The target is a terminase small subunit from Gammaproteobacteria; the sequence used here may represent just one domain of the protein.

Target sequence: MTEETTLESAPTADPTTTLQADVAAYETIFGELARAMDPAALLKVLTYTLRNAKRIASENQSYDSLEHRRLVARIEALMARAEPEARKQAMTQRNAANHDRKVRAKHQADSKRQREGR

Starting design, a 92-residue minibinder: MDIIKELRRRLRRLRRRFKEFKRQMTESQREIAQELDEELAFRLRFEILFARGQIQYLEDDDDDDDDEDEELKRQLEEKLADLEELIKSLKE

A model of the two together, with the target as the first chain:
């Protein structure tokens, strides 16, 4: 049940320091996941995440609990980080869509002119 | 990159190491153990909520049965099962 911890640990490592390092490493890897996700998708996932947290707090009558407030604060902090990236992505997509419409409109106008022969 | 599998492995290792620490802890380490227990519980609860959010996102955007989306959903469902078992074991 606990063999892997004993086998992997340095013989003299302080167990408390090792656990704190594991927690920090986990947070670093979660940060890598969040940065790798599409910002708009991440924002939608976090919106569902927040909704679920509030639903559970309502069901458990725990809106005032420290645990619920900490969860909400973490979710909202991640949303605040994702919003500028999602906005930047939306602007890029809008500019690309506007360009495509311009290219399509010119193509249609050119095709119409050729058909009319004048 | 299979970040979900990496996170899953790290959570299982954390749970194993934390259980061993609690079994061996001295009286002077009790306050630190409570802080780590609260931190681990917080991370597990957040991960459960986030994984459910990921599944809901995939289901909401599921206009076609992409094989990659189905594999991701399966991995997330397995992660959820592990997370629920891990948080249950913390209360013991």
């Amino acid at each position: 049940m606990t063999e892997e911890t004993t086998l992997e640990s340095a013989p003299t490592a302080d167990p408390t320091t090792t656990l704190q390092a594991d927690v920090a490493a986990y947070e670093t890897i979660f940060g890598e996941l969040a940065r790798a996700m599409d910002p708009a998708a991440l924002l939608k996932v976090l919106t569902y995440t927040l909704r679920n947290a509030k639903r559970i707090a309502s069901e458990n009558q725990s809106y005032d609990s420290l645990e619920h407030r900490r969860l909400v604060a973490r979710i909202e902090a991640l949303m605040a980080r994702a919003e500028p990236e999602a906005r930047k992505q939306a602007m890029t997509q809008r500019n690309a869509a506007n360009h495509d419409r311009k290219v399509r409109a010119k193509h249609q106008a050119d095709s119409k002119r050729q058909r009319e022969g004048r | 990159m299979d970040i979900i599998k990496e996170l899953r492995r790290r959570l299982r290792r954390l749970r194993r190491r934390f259980k061993e620490f609690k079994r061996q802890m001295t009286e002077s380490q009790r306050e630190i153990a409570q802080e780590l227990d609260e931190e681990l519980a917080f991370r597990l609860r957040f991960e459960i909520l986030f994984a459910r959010g990921q599944i809901q996102y995939l289901e909401d955007d599921d206009d076609d049965d992409d094989d990659e989306d189905e594999e991701l959903k399966r991995q997330l469902e397995e992660k959820l099962a592990d997370l629920e078992e891990l948080i249950k074991s913390l209360k013991e």

The site is almost entirely helical. One stretch of the target, from Pro15 to Met37, mixes nonpolar and aromatic residues such as Leu19, Tyr26, Ile29 and Phe30 with the acidic Asp22, Glu27 and Glu32. A second contributes Val45, Tyr48 and Asn52, and a third runs from Glu67 to Leu78. The binder lays its first two helices across this surface.

All structures and outcomes here are predictions from computation, and none has been checked by experiment. Every substitution is in the binder, and each candidate is built on and compared with the current lead, initially the starting design.

## Candidate 1

As far as predicted binding goes, Arg13His with Leu49Lys and Gln56Asn is highly detrimental. The variant cannot be placed reliably on the target. In the current lead, Leu49 rests against target Asn52, Ala53 and Leu71, Gln56 hydrogen-bonds to target Asn52, and Arg13 has no consistent partner. Burying a charge at position 49 is a plausible cause, though shortening residue 56 could also matter.

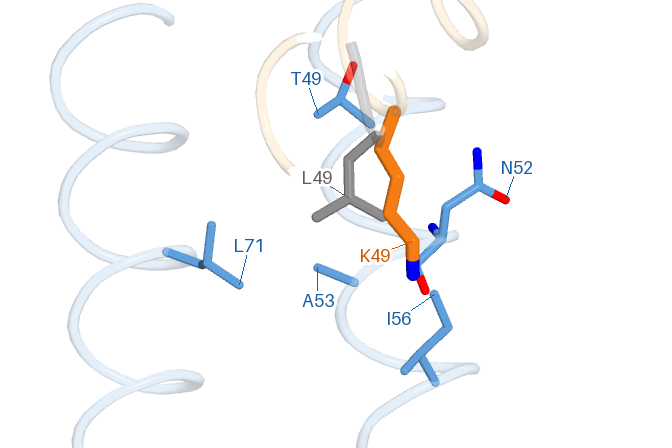
Leu49Lys overlaid on the earlier pose near target Asn52, Ala53 and Leu71, with the old side chain gray, the new one orange and target residues blue. The close-ups each come from a single predicted structure, whose polar contacts are dashed; only those that persist from model to model count as bonds in the text.

## Candidate 2

Glu6His with Tyr57Arg pushes predicted binding sharply downward. Binder Glu6 touches only target Ile29, whereas Tyr57 lies across target Ala41, Lys44, Val45 and Tyr48. No dependable complex emerges for the variant, but arginine would remove that aromatic surface and bring a positive charge near the target lysine, making it the likelier culprit.

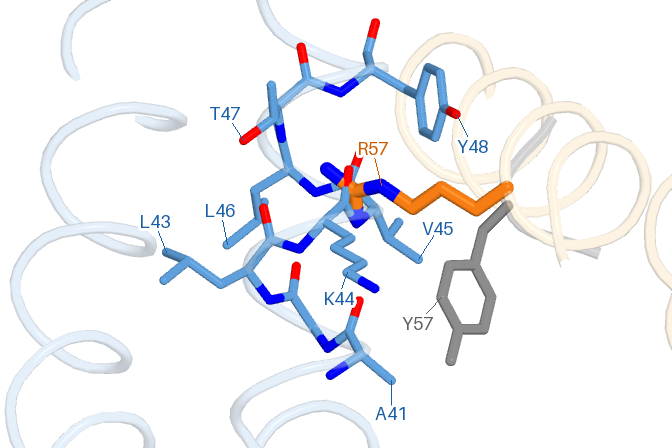
Tyr57Arg overlaid on the earlier pose near target Ala41, Lys44, Val45 and Tyr48.

## Candidate 3

Glu6Arg and Arg10Ile on the binder: predicted binding is far up against the current lead. Arg6 keeps the contact with target Ile29 and adds a salt bridge to target Glu32. Where Arg10 met only target Ile29, Ile10 also reaches target Asp22, Ala25 and Tyr26. Nearby, binder Arg13 gains a salt bridge to target Asp22.

Better charge pairing and broader nonpolar packing could both contribute, and this candidate does not separate them. Both substitutions are carried forward.

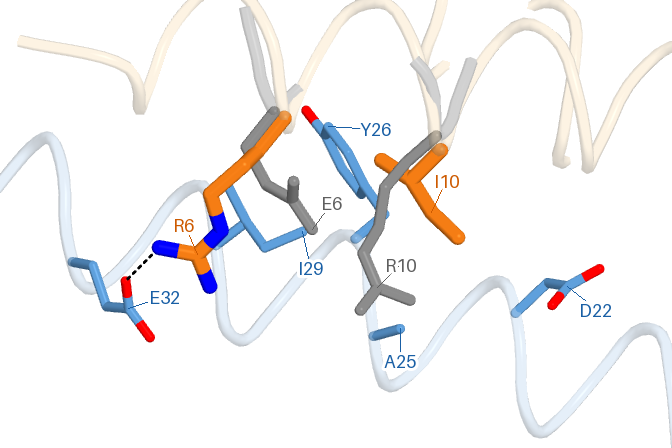
Arg10Ile and Glu6Arg with target Asp22, Ala25, Tyr26, Ile29 and Glu32.

## Candidate 4

The binder receives Leu7Met, Arg43Leu and Gln56Arg, and the predicted outcome for binding is an improvement. The longer, flexible Met7 retains leucine's contacts with target Tyr26, Ile29 and Phe30 and extends to Leu33. Leu43 stays against target Tyr26, giving up a salt bridge to target Glu27 but also removing a positive charge from beside target Arg70. Arg56 remains on target Tyr48, loses the hydrogen bond to target Asn52 and approaches the like-charged target Arg51.

Added packing and relief at position 43 may outweigh the polar losses. This becomes the current lead, with all three substitutions kept.

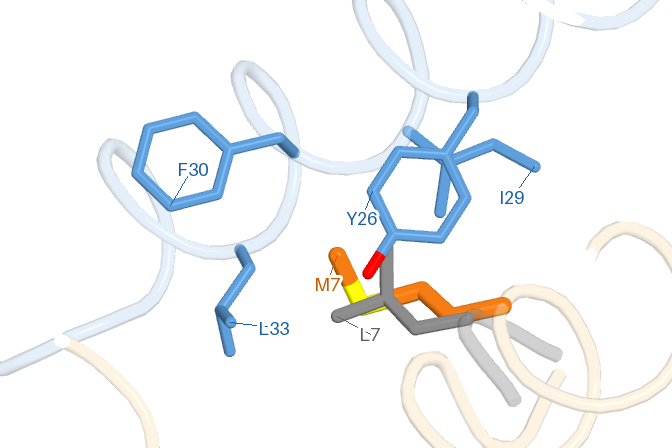
Leu7Met with target Tyr26, Ile29, Phe30 and Leu33.

## Candidate 5

For Phe18Val, Leu43Arg and Gly53Ile, the computed call is much worse. The binder's placement becomes uncertain, leaving only the old contacts to reason from. Gly53 sits just within reach of target Val45, Tyr48 and Thr49, where a branched isoleucine may not fit. Val18 would offer target Leu19 less surface than phenylalanine does, and Arg43 would restore a charge near target Arg70.

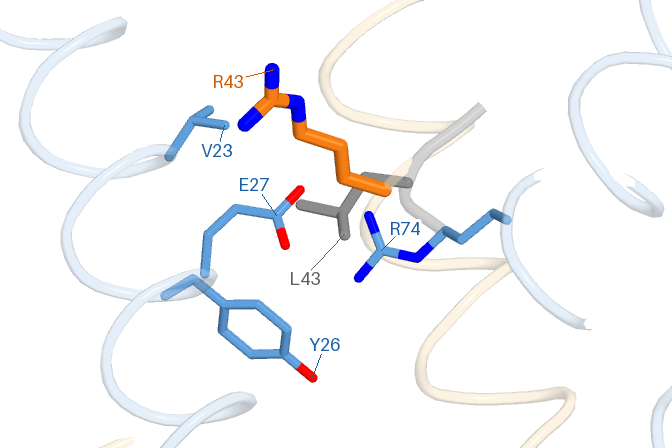
Leu43Arg overlaid on the earlier pose near target Val23, Tyr26, Glu27 and Arg74.

## Candidate 6

For the variant with Glu39Ile and Tyr57Lys, predicted affinity declines steeply. No convincing bound arrangement is found. Isoleucine cannot make Glu39's salt bridge to target Arg70, and lysine lacks the ring that Tyr57 sets against target Val45 and Tyr48. Together with candidate 2, this suggests that a cation is a poor replacement for the tyrosine, although neither case isolates it.

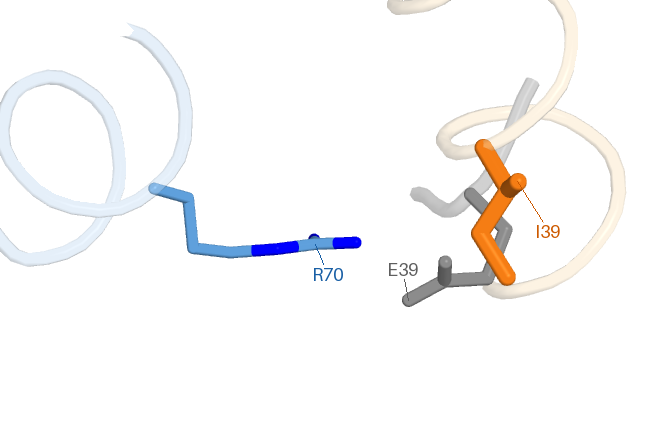
Glu39Ile overlaid on the earlier pose near target Arg70.

## Candidate 7

In terms of modelled binding, the combination of Leu11Phe, Phe50Tyr and Gln54Phe is strongly detrimental. Residue 11 still meets target Tyr26. Tyr50 stays among target Phe30, Leu42, Val45 and Leu46 but loses Met37, which binder Phe54 now touches. Binder Glu39 also ends up near the acidic target Glu27. These modest shifts hardly explain so large a drop; one possibility is the cost of burying tyrosine's hydroxyl in a nonpolar pocket.

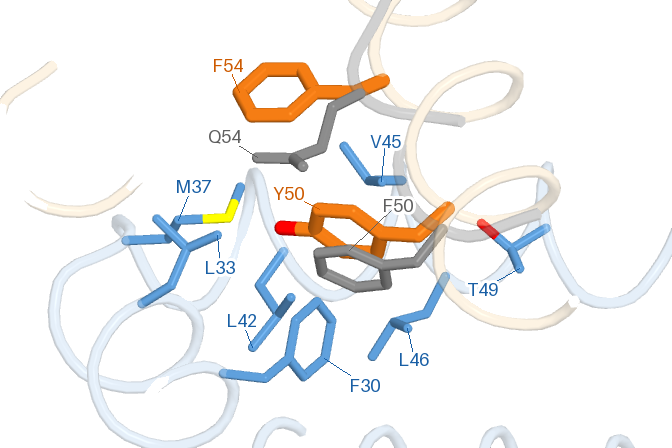
Phe50Tyr and Gln54Phe with target Phe30, Met37, Leu42, Val45 and Leu46.

## Candidate 8

Leu11Tyr with Phe21Gln drives expected binding far downward. Tyr11 keeps its contact with target Tyr26 and even adds a hydrogen bond to it. However, Phe21 covers target Pro15 and Leu19, and Gln21 reaches only the proline. Losing nonpolar cover at this end of the site may cost more than a hydrogen bond repays, though a ring at position 11, also present in candidate 7, could share the blame.

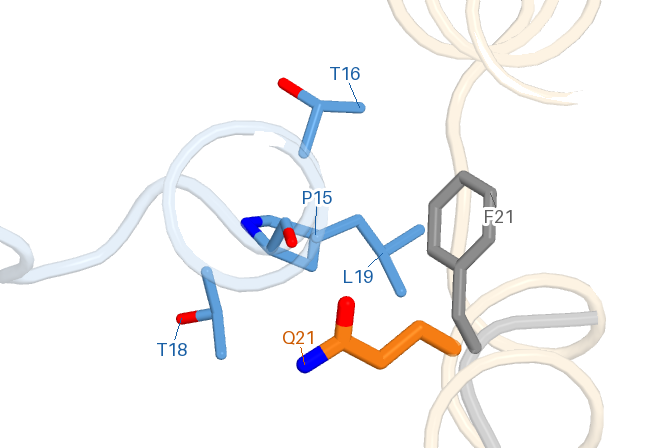
Phe21Gln with target Pro15, Thr16, Thr18 and Leu19.

## Candidate 9

Ile3Pro, Leu43Tyr and Arg56Gln on the binder: predicted binding is far down against the current lead. Tyr43 gains a hydrogen bond to target Glu27 and Gln56 recovers one to target Asn52, so extra hydrogen bonds are no guarantee of progress. Pro3 keeps target Leu33 but loses Glu32, and binder Glu47 comes away from target Phe30. Proline may unsettle the start of the first helix, or the bulky tyrosine may displace its neighbors.

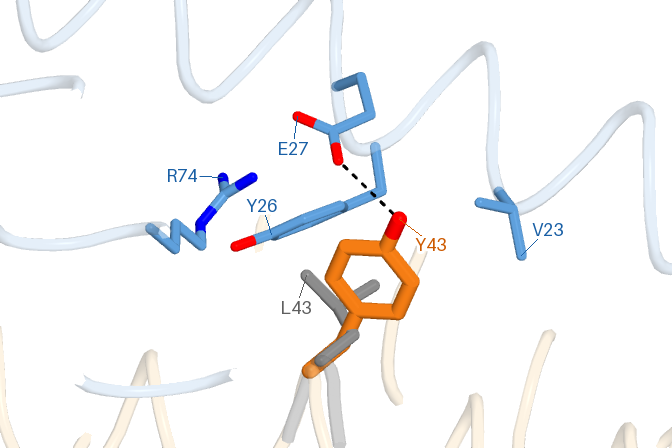
Leu43Tyr with target Val23, Tyr26, Glu27 and Arg74.

## Candidate 10

The substitutions are Arg6Met, Leu43Val and Glu47Asp, and the predicted outcome is essentially no change in binding. Met6 lies on target Ile29 without the salt bridge to Glu32. Val43 still touches target Tyr26, and Asp47 preserves the hydrogen bond to it while falling short of target Phe30. The bridge appears dispensable, unless the other changes compensate. The current lead stays.

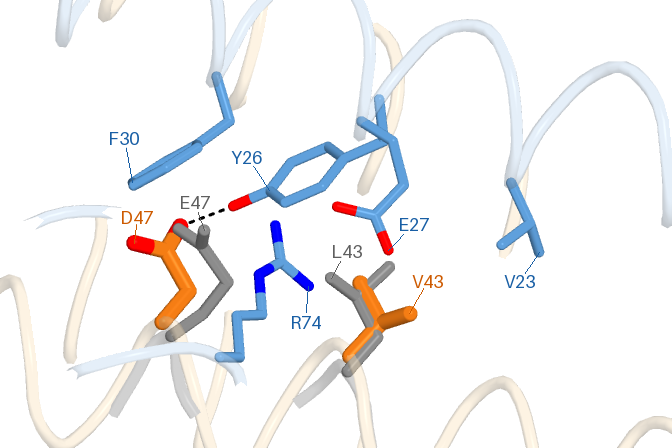
Leu43Val and Glu47Asp with target Tyr26, Glu27 and Phe30.

## Candidate 11

For Leu43Ala, Phe46Gln and Leu49Gln, the predicted verdict is far worse. In the current lead, Phe46 nestles among target Phe30, Leu71, Arg74, Ile75 and Leu78, flanked by Leu43 on target Tyr26 and Leu49 on target Ala53 and Leu71. The variant has no trustworthy docked position, probably because polar amides and a small alanine strip much of the hydrophobic face from the second helix.

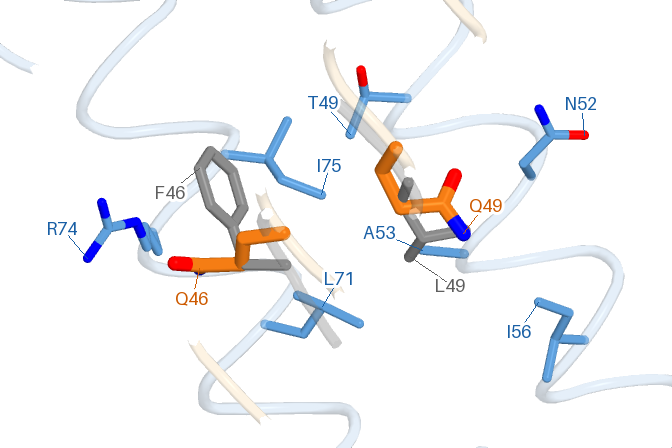
Phe46Gln and Leu49Gln overlaid on the earlier pose near target Asn52, Ala53, Leu71, Arg74 and Ile75.

## Candidate 12

With Arg6Val and Gly53Ala, computed affinity holds about steady. Val6 keeps target Ile29 and drops the bridge to Glu32, again without evident penalty. Ala53 settles against target Val45, Tyr48 and Thr49, which glycine only grazes, while binder Leu49 loses touch with target Asn52. There seems to be room for a methyl group here, but neither substitution is kept.

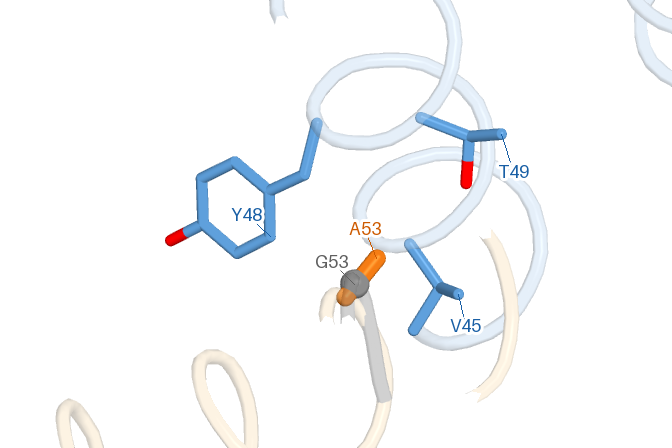
Gly53Ala with target Val45, Tyr48 and Thr49.

## Candidate 13

As far as binding goes, Phe21Tyr with Leu36Lys and Leu43Ala is predicted to be very harmful. Tyr21 retains target Pro15 and Leu19 and adds Thr16. Lys36, however, loses leucine's contact with target Leu19, and Ala43 no longer reaches target Tyr26. Binder Phe42 also parts from target Arg74. Thinner packing along the second helix is a reasonable explanation.

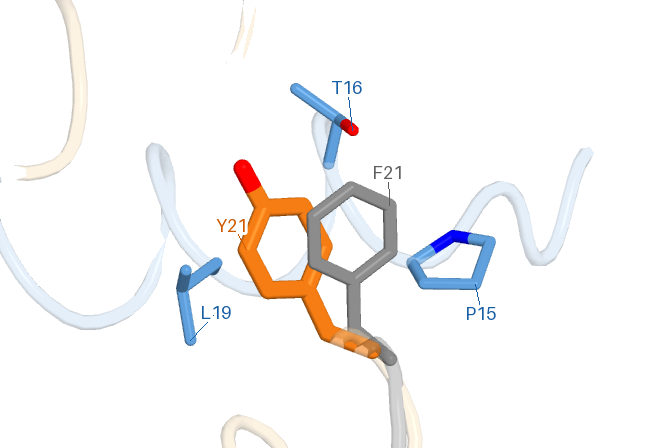
Phe21Tyr with target Pro15, Thr16 and Leu19.

## Candidate 14

Ile10Ala with Arg17Asp pushes modelled binding downward. Ile10 fills the space by target Ala25, Tyr26 and Ile29, a patch that alanine merely brushes. Asp17 still touches target Thr18, but replaces a salt bridge to target Asp22 with two neighboring negative charges. Lost packing and repulsion could each account for the decline.

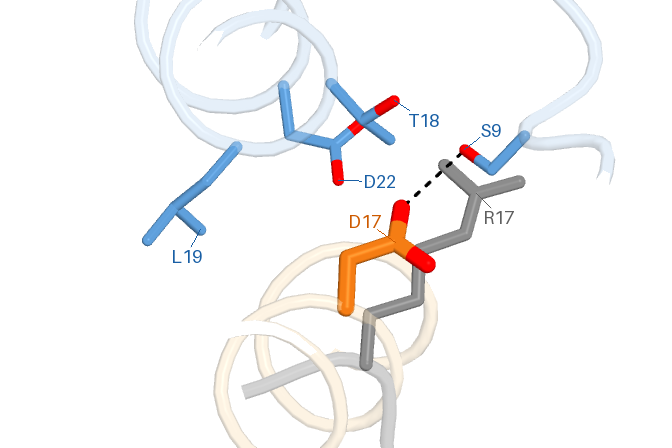
Arg17Asp with target Thr18, Leu19 and Asp22.

## Candidate 15

Arg13Glu, Arg17Phe and Gln54Arg on the binder: expected binding falls far below that of the current lead. Both original arginines form salt bridges with target Asp22; the substitutions remove these and put an acid nearby. Arg54 would also bring a charge to where glutamine meets the nonpolar target Val45. The variant's bound geometry is too uncertain to confirm either explanation.

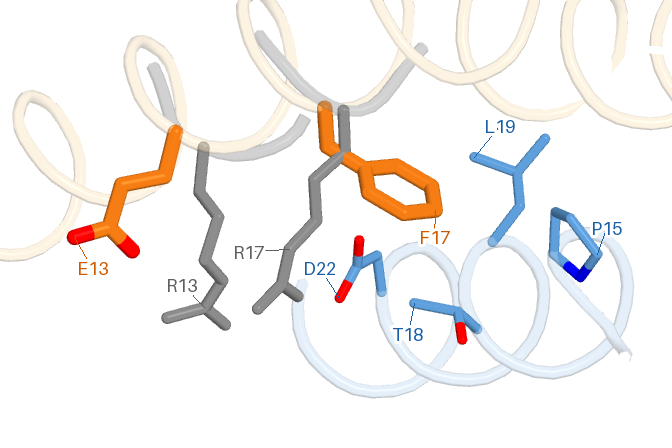
Arg17Phe and Arg13Glu overlaid on the earlier pose near target Thr18, Leu19 and Asp22.

## Candidate 16

The binder takes Arg13Gln, Phe46Trp and Phe50Tyr, and the computed outcome is a large decline in binding. No reliable complex results. The two phenylalanines occupy adjoining, largely nonpolar pockets that share target Phe30, so tryptophan may be too large for one and tyrosine too polar for the other. Gln13 also cannot form a salt bridge with target Asp22.

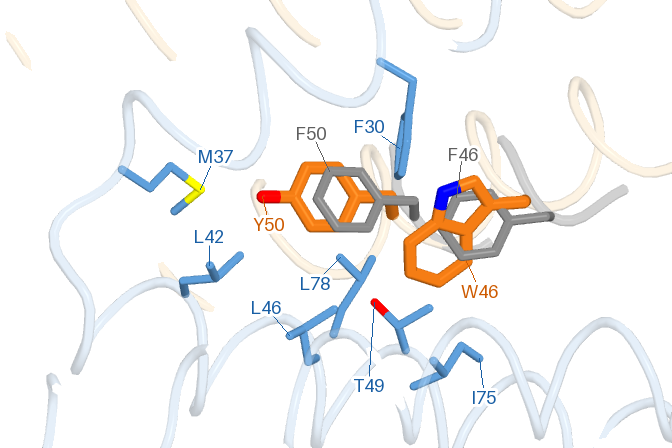
Phe50Tyr and Phe46Trp overlaid on the earlier pose near target Phe30, Met37, Leu46, Ile75 and Leu78.

## Candidate 17

For Leu14Arg with Phe46Val, the modelled call is much worse. Val46 touches only target Arg74, giving up Phe30, Leu71, Ile75 and Leu78. Arg14 stays by target Asp22 but loses Val23. The salt bridge from binder Arg13 to target Asp22 and the hydrogen bond from binder Glu47 to target Tyr26 also disappear. An underfilled pocket probably combines with disturbed packing on the first helix.

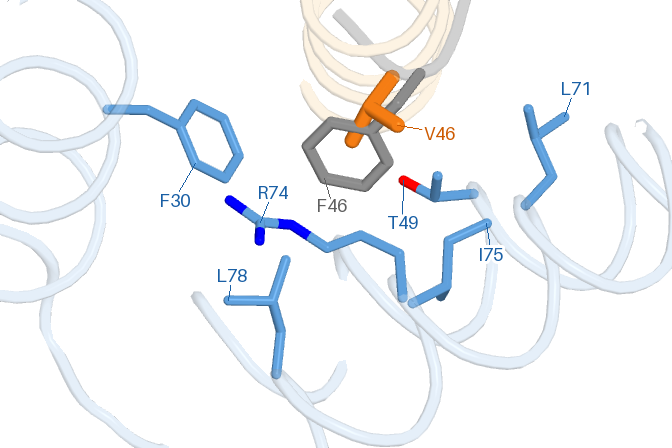
Phe46Val with target Phe30, Leu71, Arg74, Ile75 and Leu78.

## Candidate 18

For the variant with Leu14Ile, Gly53Ala and Gln54Met, predicted affinity stays roughly level. Ile14 meets target Asp22 and Val23 as leucine does, and Ala53 again fits by target Val45, Tyr48 and Thr49. Met54 picks up target Met37 just as binder Phe50 loses it, and binder Leu36 leaves target Leu19. Gains and losses seem to cancel, and the current lead is retained.

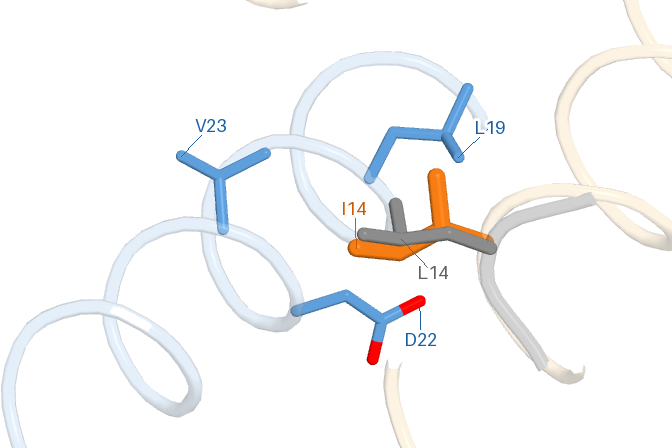
Leu14Ile with target Leu19, Asp22 and Val23.

## Candidate 19

Where predicted binding is concerned, Glu47Tyr with Arg56Pro is severely detrimental. Glu47 hydrogen-bonds to target Tyr26 and touches Phe30, in a space that tyrosine may overcrowd. Arg56 lies against target Tyr48, and proline there is likely to distort the helix right beside binder Tyr57. Both readings are tentative, since the variant has no well-defined position on the target.

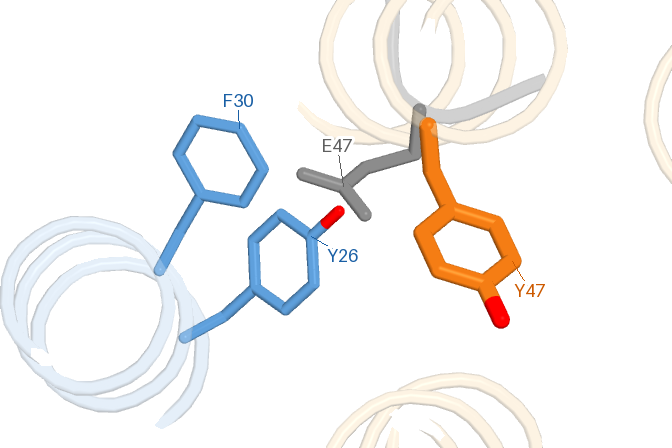
Glu47Tyr overlaid on the earlier pose near target Tyr26 and Phe30.

## The resulting design

The best design overall is candidate 4, carrying Glu6Arg, Leu7Met, Arg10Ile, Arg43Leu and Gln56Arg. It is predicted to bind far better than the starting design.

Final sequence: MDIIKRMRRILRRLRRRFKEFKRQMTESQREIAQELDEELAFLLRFEILFARGQIRYLEDDDDDDDDEDEELKRQLEEKLADLEELIKSLKE

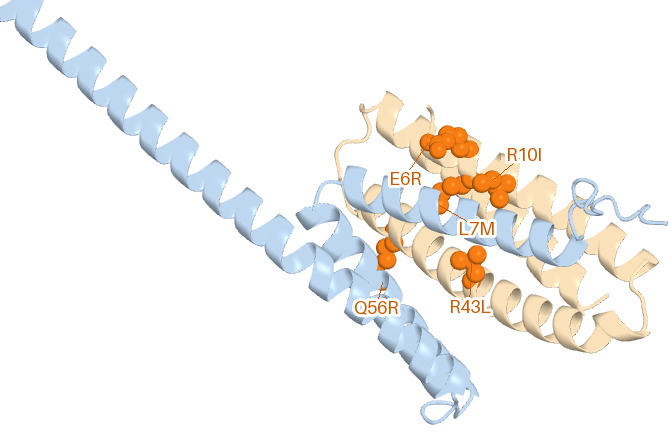
The whole final complex, with the target pale blue, the binder pale orange and side chains that differ from the start as orange spheres.

## What the target wants

Because substitutions always come in groups, preferences at single positions are inferred. On the binder's second helix, the predictions favor Phe46 and Phe50 in the pockets around target Phe30, supported by Leu36, Leu49 and the ring of Tyr57. They also favor leucine or valine at 43, an acid at 47 to hydrogen-bond with target Tyr26, and glycine or alanine at 53.

On the first helix, they favor a nonpolar stripe of Met7, Ile10, Leu11, leucine or isoleucine at 14, Phe18 and Phe21, edged by arginines at 13 and 17 facing target Asp22. Binder position 6 is more forgiving, accepting arginine, methionine or valine.

The predictions argue against charged or polar groups at the nonpolar anchors, resizing Phe46, adding a hydroxyl to Phe50 or replacing Tyr57 with a cation. They likewise disfavor acids opposite target Asp22, bulk at binder position 53 and prolines in the contacting helices.